Reading a nanobody interface, one side chain at a time

The target is a YdhG-like domain-containing protein from Alphaproteobacteria: MAANDGGEGPGMVQSQATSVDDWLDGLAAAERPIFEQLRAACRQELANWEERMQWGMPGYGPSGRDNAVSFNAQKRHIAFYAGPTTVERFRERLAGIDCGKGCVRYRNTDRIDFAVLRAMLRDIHTRGGTMCRS

The starting binder is a nanobody: QVQLQESGGGLVQAGGSLRLSCTTSGFTFSNLYSSWFRQAPGEEREFVGAISGSTRSTDYADSVKGRFTISRDNAKNTFYLQMNSLKTEDTAVYYCARIWQDSSGNYRTVWGQGTQVTVSS

Backbone model:
Amino acid sequence: MAANDGGEGPGMVQSQATSVDDWLDGLAAAERPIFEQLRAACRQELANWEERMQWGMPGYGPSGRDNAVSFNAQKRHIAFYAGPTTVERFRERLAGIDCGKGCVRYRNTDRIDFAVLRAMLRDIHTRGGTMCRS
Amino acid sequence: QVQLQESGGGLVQAGGSLRLSCTTSGFTFSNLYSSWFRQAPGEEREFVGAISGSTRSTDYADSVKGRFTISRDNAKNTFYLQMNSLKTEDTAVYYCARIWQDSSGNYRTVWGQGTQVTVSS
């Protein structure tokens, strides 16, 4: 059942929430503190980018453009979608973490290093338009 | 029956300092993800800061960075929020939270009951 397990990209079950606030309100209580921290990190490091739902998950992007950062709660992990360029650039700092093409999969909240995550956000923010332009 | 108890809240003048404590009872833990949140009346709960379990790295909201520090004392099963240079905007109920994995690998979260911090001008 590979397709049911989320396959490649964000092809898994998607939220019907229309705002990130509504999305957070629908989370299981055990996951909420980590996602509130993640939202805080995104809002601070991605200054002037819009927070909105896209592709069934919370995300951030420049006004008038697709979200460049997204995150989601999966059955067995937290998915952080940073794009393939950023994931590759941070591969050494993400050693031991399950990474896909453009996604970081945190299966243990104890393994989330928010200093690295914030650094990825800053890299995306600085290069956000350049990833699309190159 | 894991419980968290915050202490150390109170009334303080702007520019002052407070140290909040969050003590875990019902079980002895070490190196757990530990975090502080706050909520002012009529506002959403906001993240203040966290310390990771395994990497021991800290993370803070921009509004408190440089003024607040999280630390832990595993021997006392307690973690702390040191709040310096307090501003009236820091007035809120402060909550601590901890996350661990049970023997089945499922995440568990416990929240404290909250402690009031009031910063007067």

Residues are numbered sequentially along each chain, not by an antibody scheme. All structures here are modeled, and the effects on binding are estimates that no experiment has tested.

The site is mostly helical. The target's A30, P33 and I34 form a nonpolar patch beside E36 and Q37, and a second stretch, from R107 to R118, offers backbone groups, charges and the ring of F114. The nanobody meets this surface with its framework and its three binding loops, CDR1 to CDR3. Each mutant is made from the working design, the best so far, and compared with it.

What happens with Q101→F, which puts an aromatic ring in the binder's CDR3?

Result: Computed binding goes down sharply. Q101 only grazes the target's R107 and N108, yet with phenylalanine the model cannot place the binder reliably. A bulky nonpolar ring may be ill suited to this polar loop.

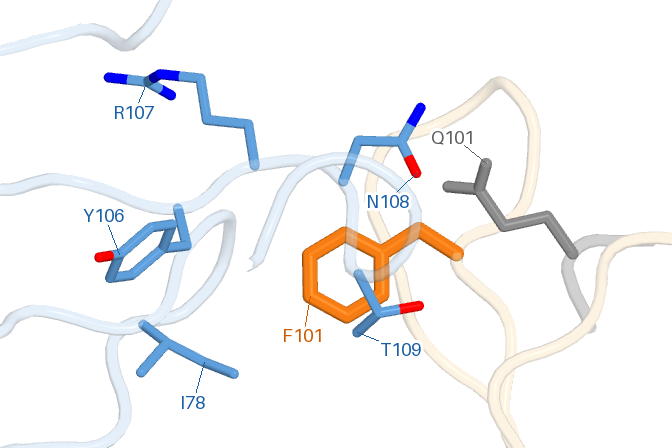
Q101→F near the target's R107, N108 and T109, with the old side chain gray, the new one orange and target residues blue. Here and below, any dashes link polar atoms that lie close in one sampled model; the text goes by what most predictions agree on, which may be fewer bonds.

How does a negative charge fare in CDR3, through I99→D?

Result: The mutant badly underperforms in silico. I99 rests against the target's P33 and I34, while the aspartate version has no dependable binding position. Burying a carboxylate on that nonpolar patch probably strips it of water without supplying a partner.

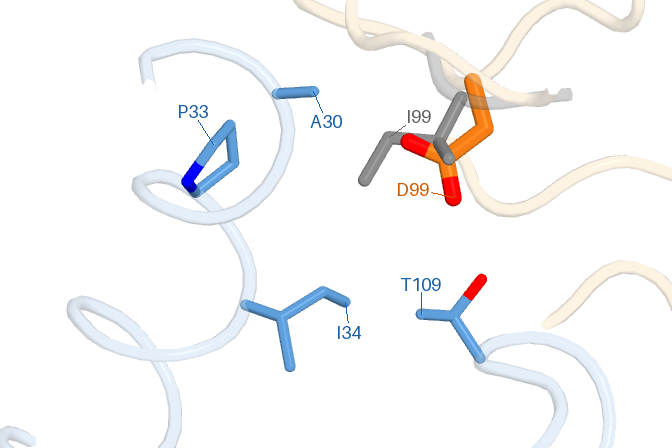
I99→D, overlaid on the earlier pose, with the target's P33 and I34.

And if CDR3 gives up a charge, with D102→T?

Result: The calculation strongly disfavors it. The binder's placement becomes uncertain, although D102 has no steady contact with the target. The contacts do not explain this one.

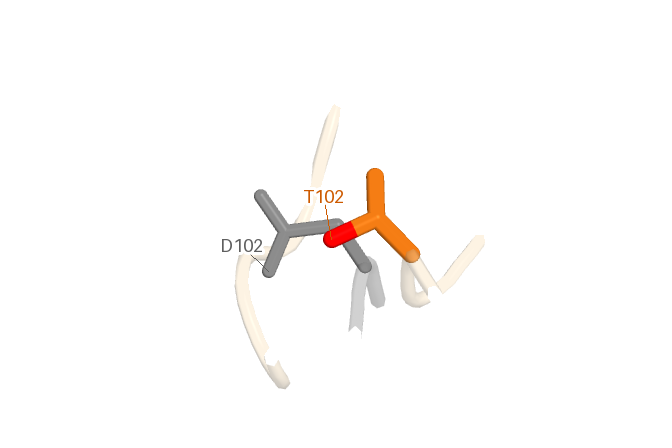
D102→T, overlaid on the earlier pose, with no target residue close enough to draw.

In CDR2, what does the neutral amide of D59→Q do?

Result: This is expected to be a much weaker binder. D59 hydrogen-bonds to the target's Q37, lies against F114 and R118, and forms a salt bridge with R118. Glutamine yields no trustworthy complex. It can hydrogen-bond but has no charge, which suggests that the salt bridge matters.

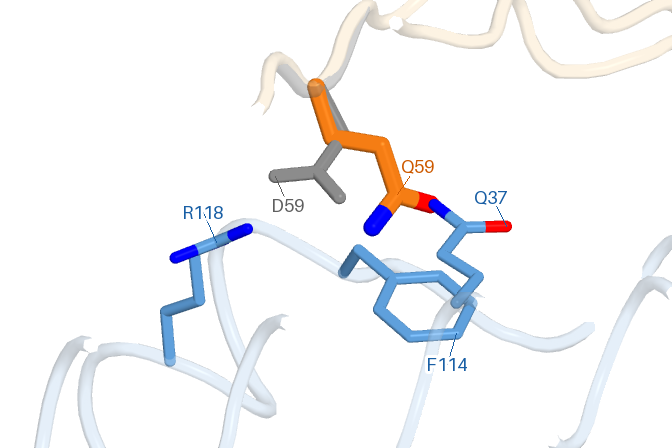
D59→Q, overlaid on the earlier pose, with the target's Q37, F114 and R118.

What about a hydrophobic side chain there, D59→L?

Result: Computed binding again falls steeply, and no clear arrangement emerges. Leucine could in principle suit the target's F114, but it cannot replace aspartate's polar bonds to Q37 and R118.

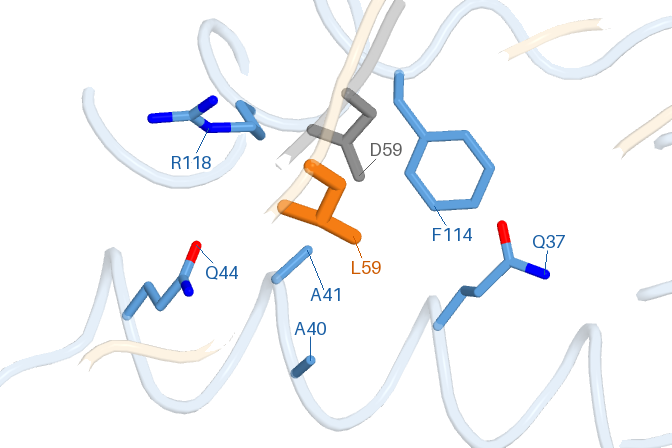
D59→L with the target's Q37, A40, F114 and R118.

Back in CDR3, how does Y107→Q compare?

Result: The mutant is far less likely to bind, by the model. Tyrosine leans on the target's T109, and with glutamine the docking is unresolved. A flexible amide presumably cannot supply the ring's broad packing surface.

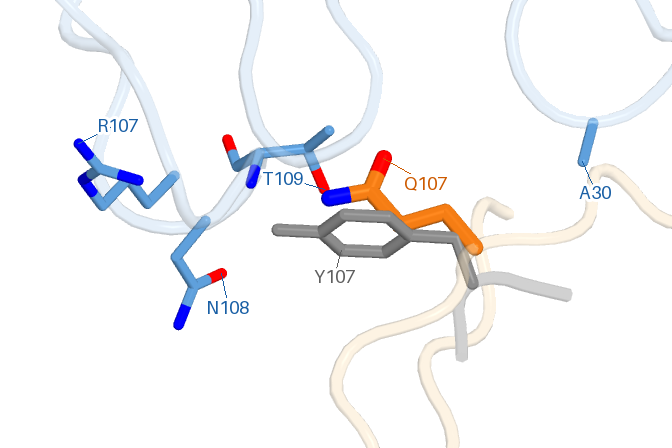
Y107→Q, overlaid on the earlier pose, with the target's A30, R107 and T109.

Suppose a small CDR2 residue becomes long and positive: what follows from S57→R?

Result: It underperforms in silico by a wide margin. Serine just brushes the target's D113, so one might imagine arginine forming a salt bridge, but no credible complex supports that. Its bulk, or its charge near the target's arginines, may be the obstacle.

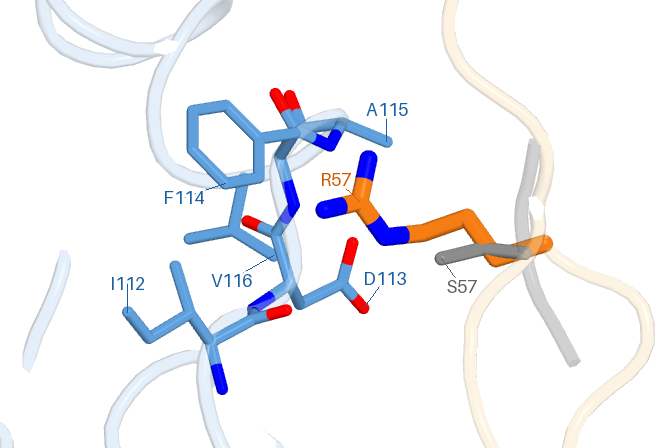
S57→R, overlaid on the earlier pose, with the target's D113 and F114.

What does a short amide do in CDR3, with Y107→N?

Result: The calculation heavily disfavors it, leaving the binding geometry in doubt. Like glutamine, asparagine removes the ring that meets the target's T109, strengthening the inference that this position needs a large packing surface.

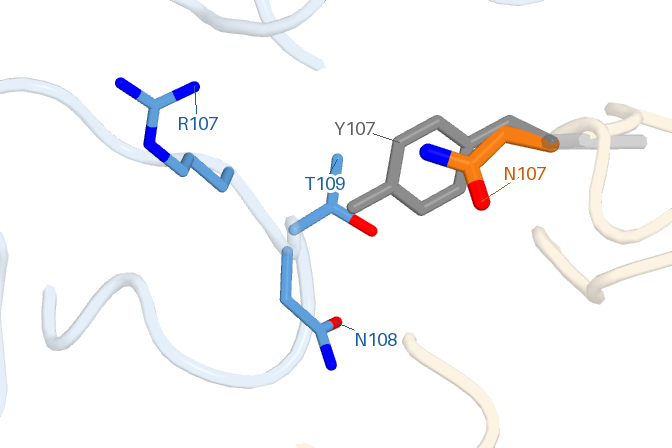
Y107→N, overlaid on the earlier pose, with the target's R107, N108 and T109.

How does the binder respond to an acid in CDR3, Q101→D?

Result: Computed binding drops a long way. Glutamine's light contact with the target's R107 and N108 gives way to an uncertain fit, despite the nearby positive charge. With phenylalanine also disfavored, glutamine's combination of reach and neutral polarity may be what counts.

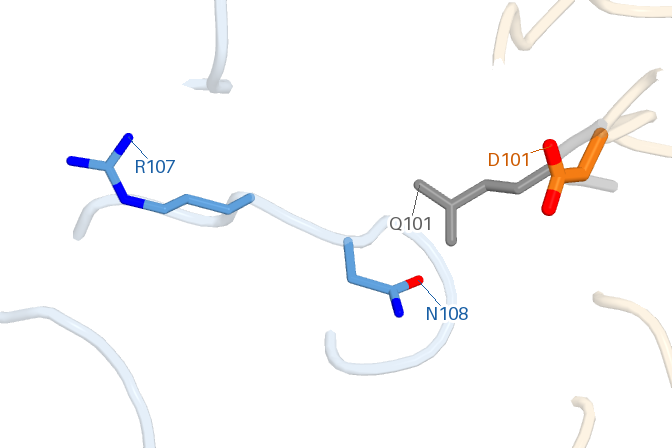
Q101→D, overlaid on the earlier pose, with the target's R107 and N108.

What if a CDR2 charge is reversed, with D59→R?

Result: A far weaker binder is expected, with no settled orientation. Arginine would face the target's R118 with a like charge where aspartate forms a salt bridge. All three replacements remove the negative charge, a plausible common cause.

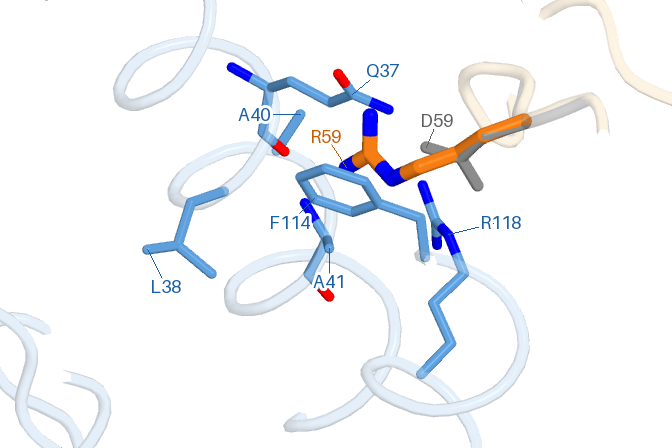
D59→R, overlaid on the earlier pose, with the target's Q37, F114 and R118.

The binder has its own T109, in CDR3. What comes of T109→E?

Result: The model finds binding much less likely. Threonine hydrogen-bonds to the backbone of the target's A30 and nestles against A30 and P33. The mutant cannot be positioned with confidence, perhaps because glutamate is longer, charged and lacks a hydroxyl to donate a hydrogen bond.

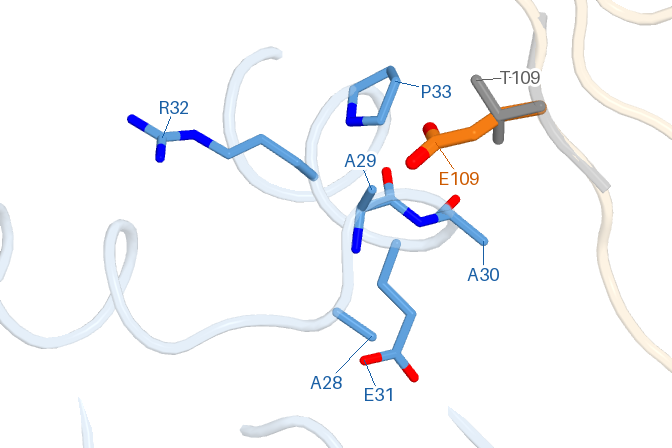
The binder's T109→E, overlaid on the earlier pose, with the target's A30, E31 and P33.

What if a CDR2 side chain is removed altogether, with S57→G?

Result: Computed binding goes up, and this mutant becomes the working design. Serine's faint contact with the target's D113 disappears, and glycine makes no steady one. The binder's D59 also stops packing against the target's R118, though their salt bridge remains. The contacts do not explain the gain; glycine may let the loop adopt a more comfortable backbone shape.

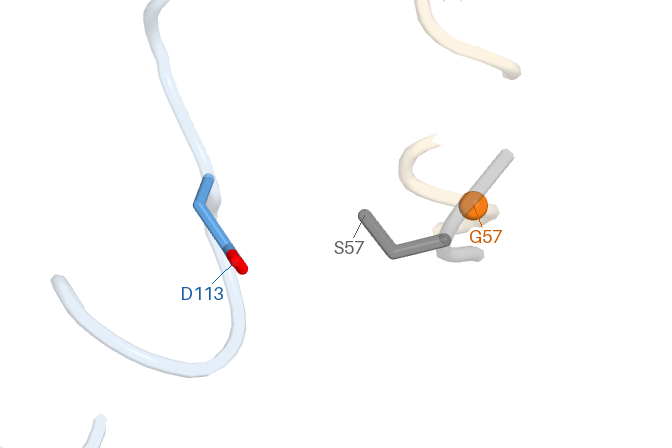
S57→G beside the target's D113.

With G57 in place, how does Q101→F fare?

Result: It greatly underperforms the working design in silico. Glutamine here only skims the target's N108, and phenylalanine again leaves the complex poorly defined. The apparent mismatch holds in both backgrounds.

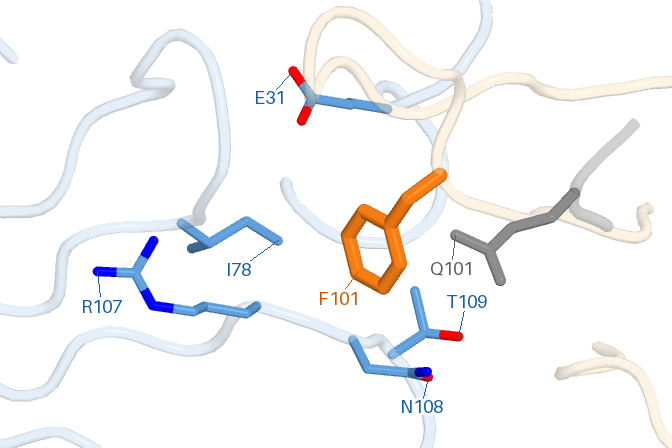
Q101→F, overlaid on the earlier pose, with the target's R107, N108 and T109.

What does a longer side chain do at the start of CDR2, with A50→M?

Result: The edit is strongly disfavored by the calculation. Alanine makes marginal contact with the target's Q37, and methionine gives no reliable docking. There may be little spare room here.

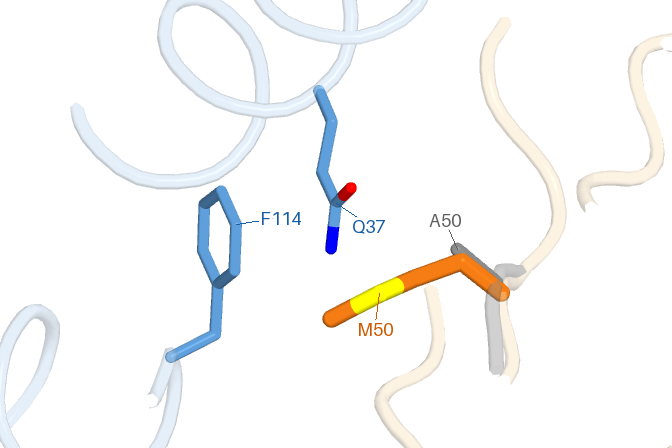
A50→M, overlaid on the earlier pose, with the target's Q37 and F114.

And at the base of CDR3, what about A97→L?

Result: Computed binding plunges. In the working design, alanine's methyl group sits against the target's P33. With leucine no convincing fit appears, possibly because its branched side chain holds the two surfaces apart.

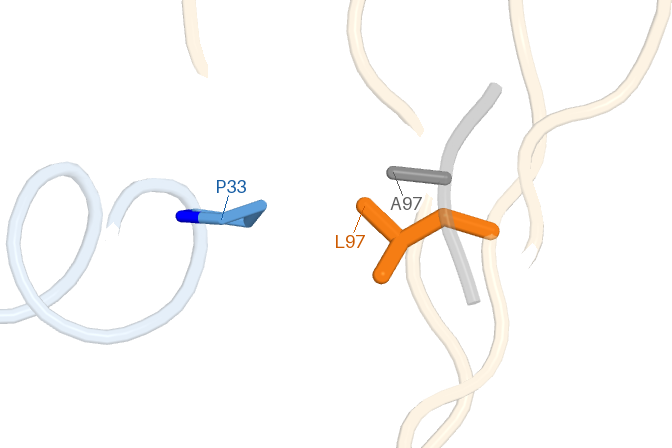
A97→L beside the target's P33.

How does a flat ring behave in the same place, A97→W?

Result: This too is expected to be a much weaker binder, with its position undetermined. Aromatic rings often stack well on proline, but both larger residues fare poorly, suggesting that the space by the target's P33 fits little more than alanine.

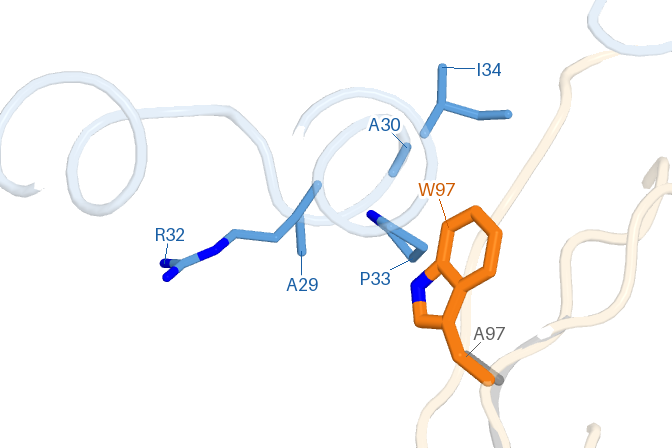
A97→W, overlaid on the earlier pose, with the target's A30, P33 and I34.

In CDR1, what happens when a ring becomes a branched chain, with Y33→I?

Result: The mutant far outperforms the working design in silico and takes its place. Tyrosine lies against the target's I34 and hydrogen-bonds to Q37, whereas isoleucine meets the target's T109 and D110. The binder's S52 and Q101 gain hydrogen bonds to the backbone of the target's D110 and T109, respectively, and its D62 gains a salt bridge with the target's R118.

In exchange, the binder's A97 leaves the target's P33, its I99 leaves I34, and its Y107 loses a hydrogen bond to the backbone of R107. The smaller side chain may let the nanobody settle against the target's loop, a shift apparently worth those losses.

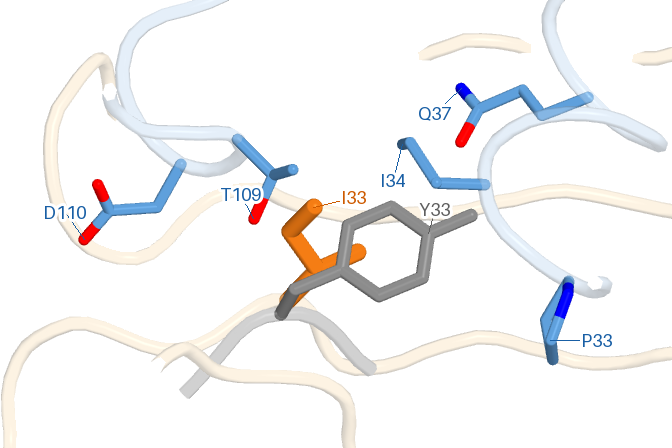
Y33→I with the target's I34, Q37, T109 and D110.

The best design overall carries S57→G and Y33→I. Its interface is confidently modeled, and it is expected to be a much stronger binder than the start: QVQLQESGGGLVQAGGSLRLSCTTSGFTFSNLISSWFRQAPGEEREFVGAISGSTRGTDYADSVKGRFTISRDNAKNTFYLQMNSLKTEDTAVYYCARIWQDSSGNYRTVWGQGTQVTVSS

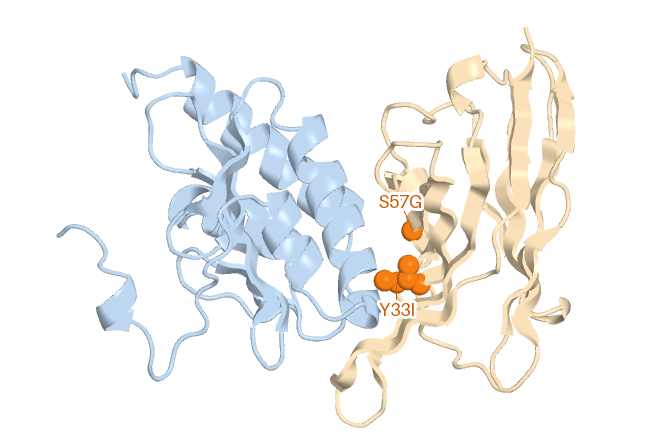
The whole final complex, with the target pale blue, the binder pale orange and the edits Y33→I and S57→G marked by orange spheres.

So what does this target want? Around its P33, the predictions favor close, largely nonpolar packing, supplied by the binder's F37, I99, T109 and W111, with a small residue at 97. Along the target's loop at T109 and D110, they favor isoleucine at binder position 33, a ring at 107, and neutral hydrogen-bonding side chains such as S52 and Q101. Facing the target's R118, they favor aspartate at 59. The binder's D62 and R45 add modeled salt bridges to the target's R118 and E36, though no mutant tests them.

The predictions also prefer glycine at binder position 57. They weigh against added bulk at 50, 57 and 97, acids at 99, 101 and 109, phenylalanine at 101, amides at 107, and giving up D59 or D102, even though D102 has no steady partner on the target.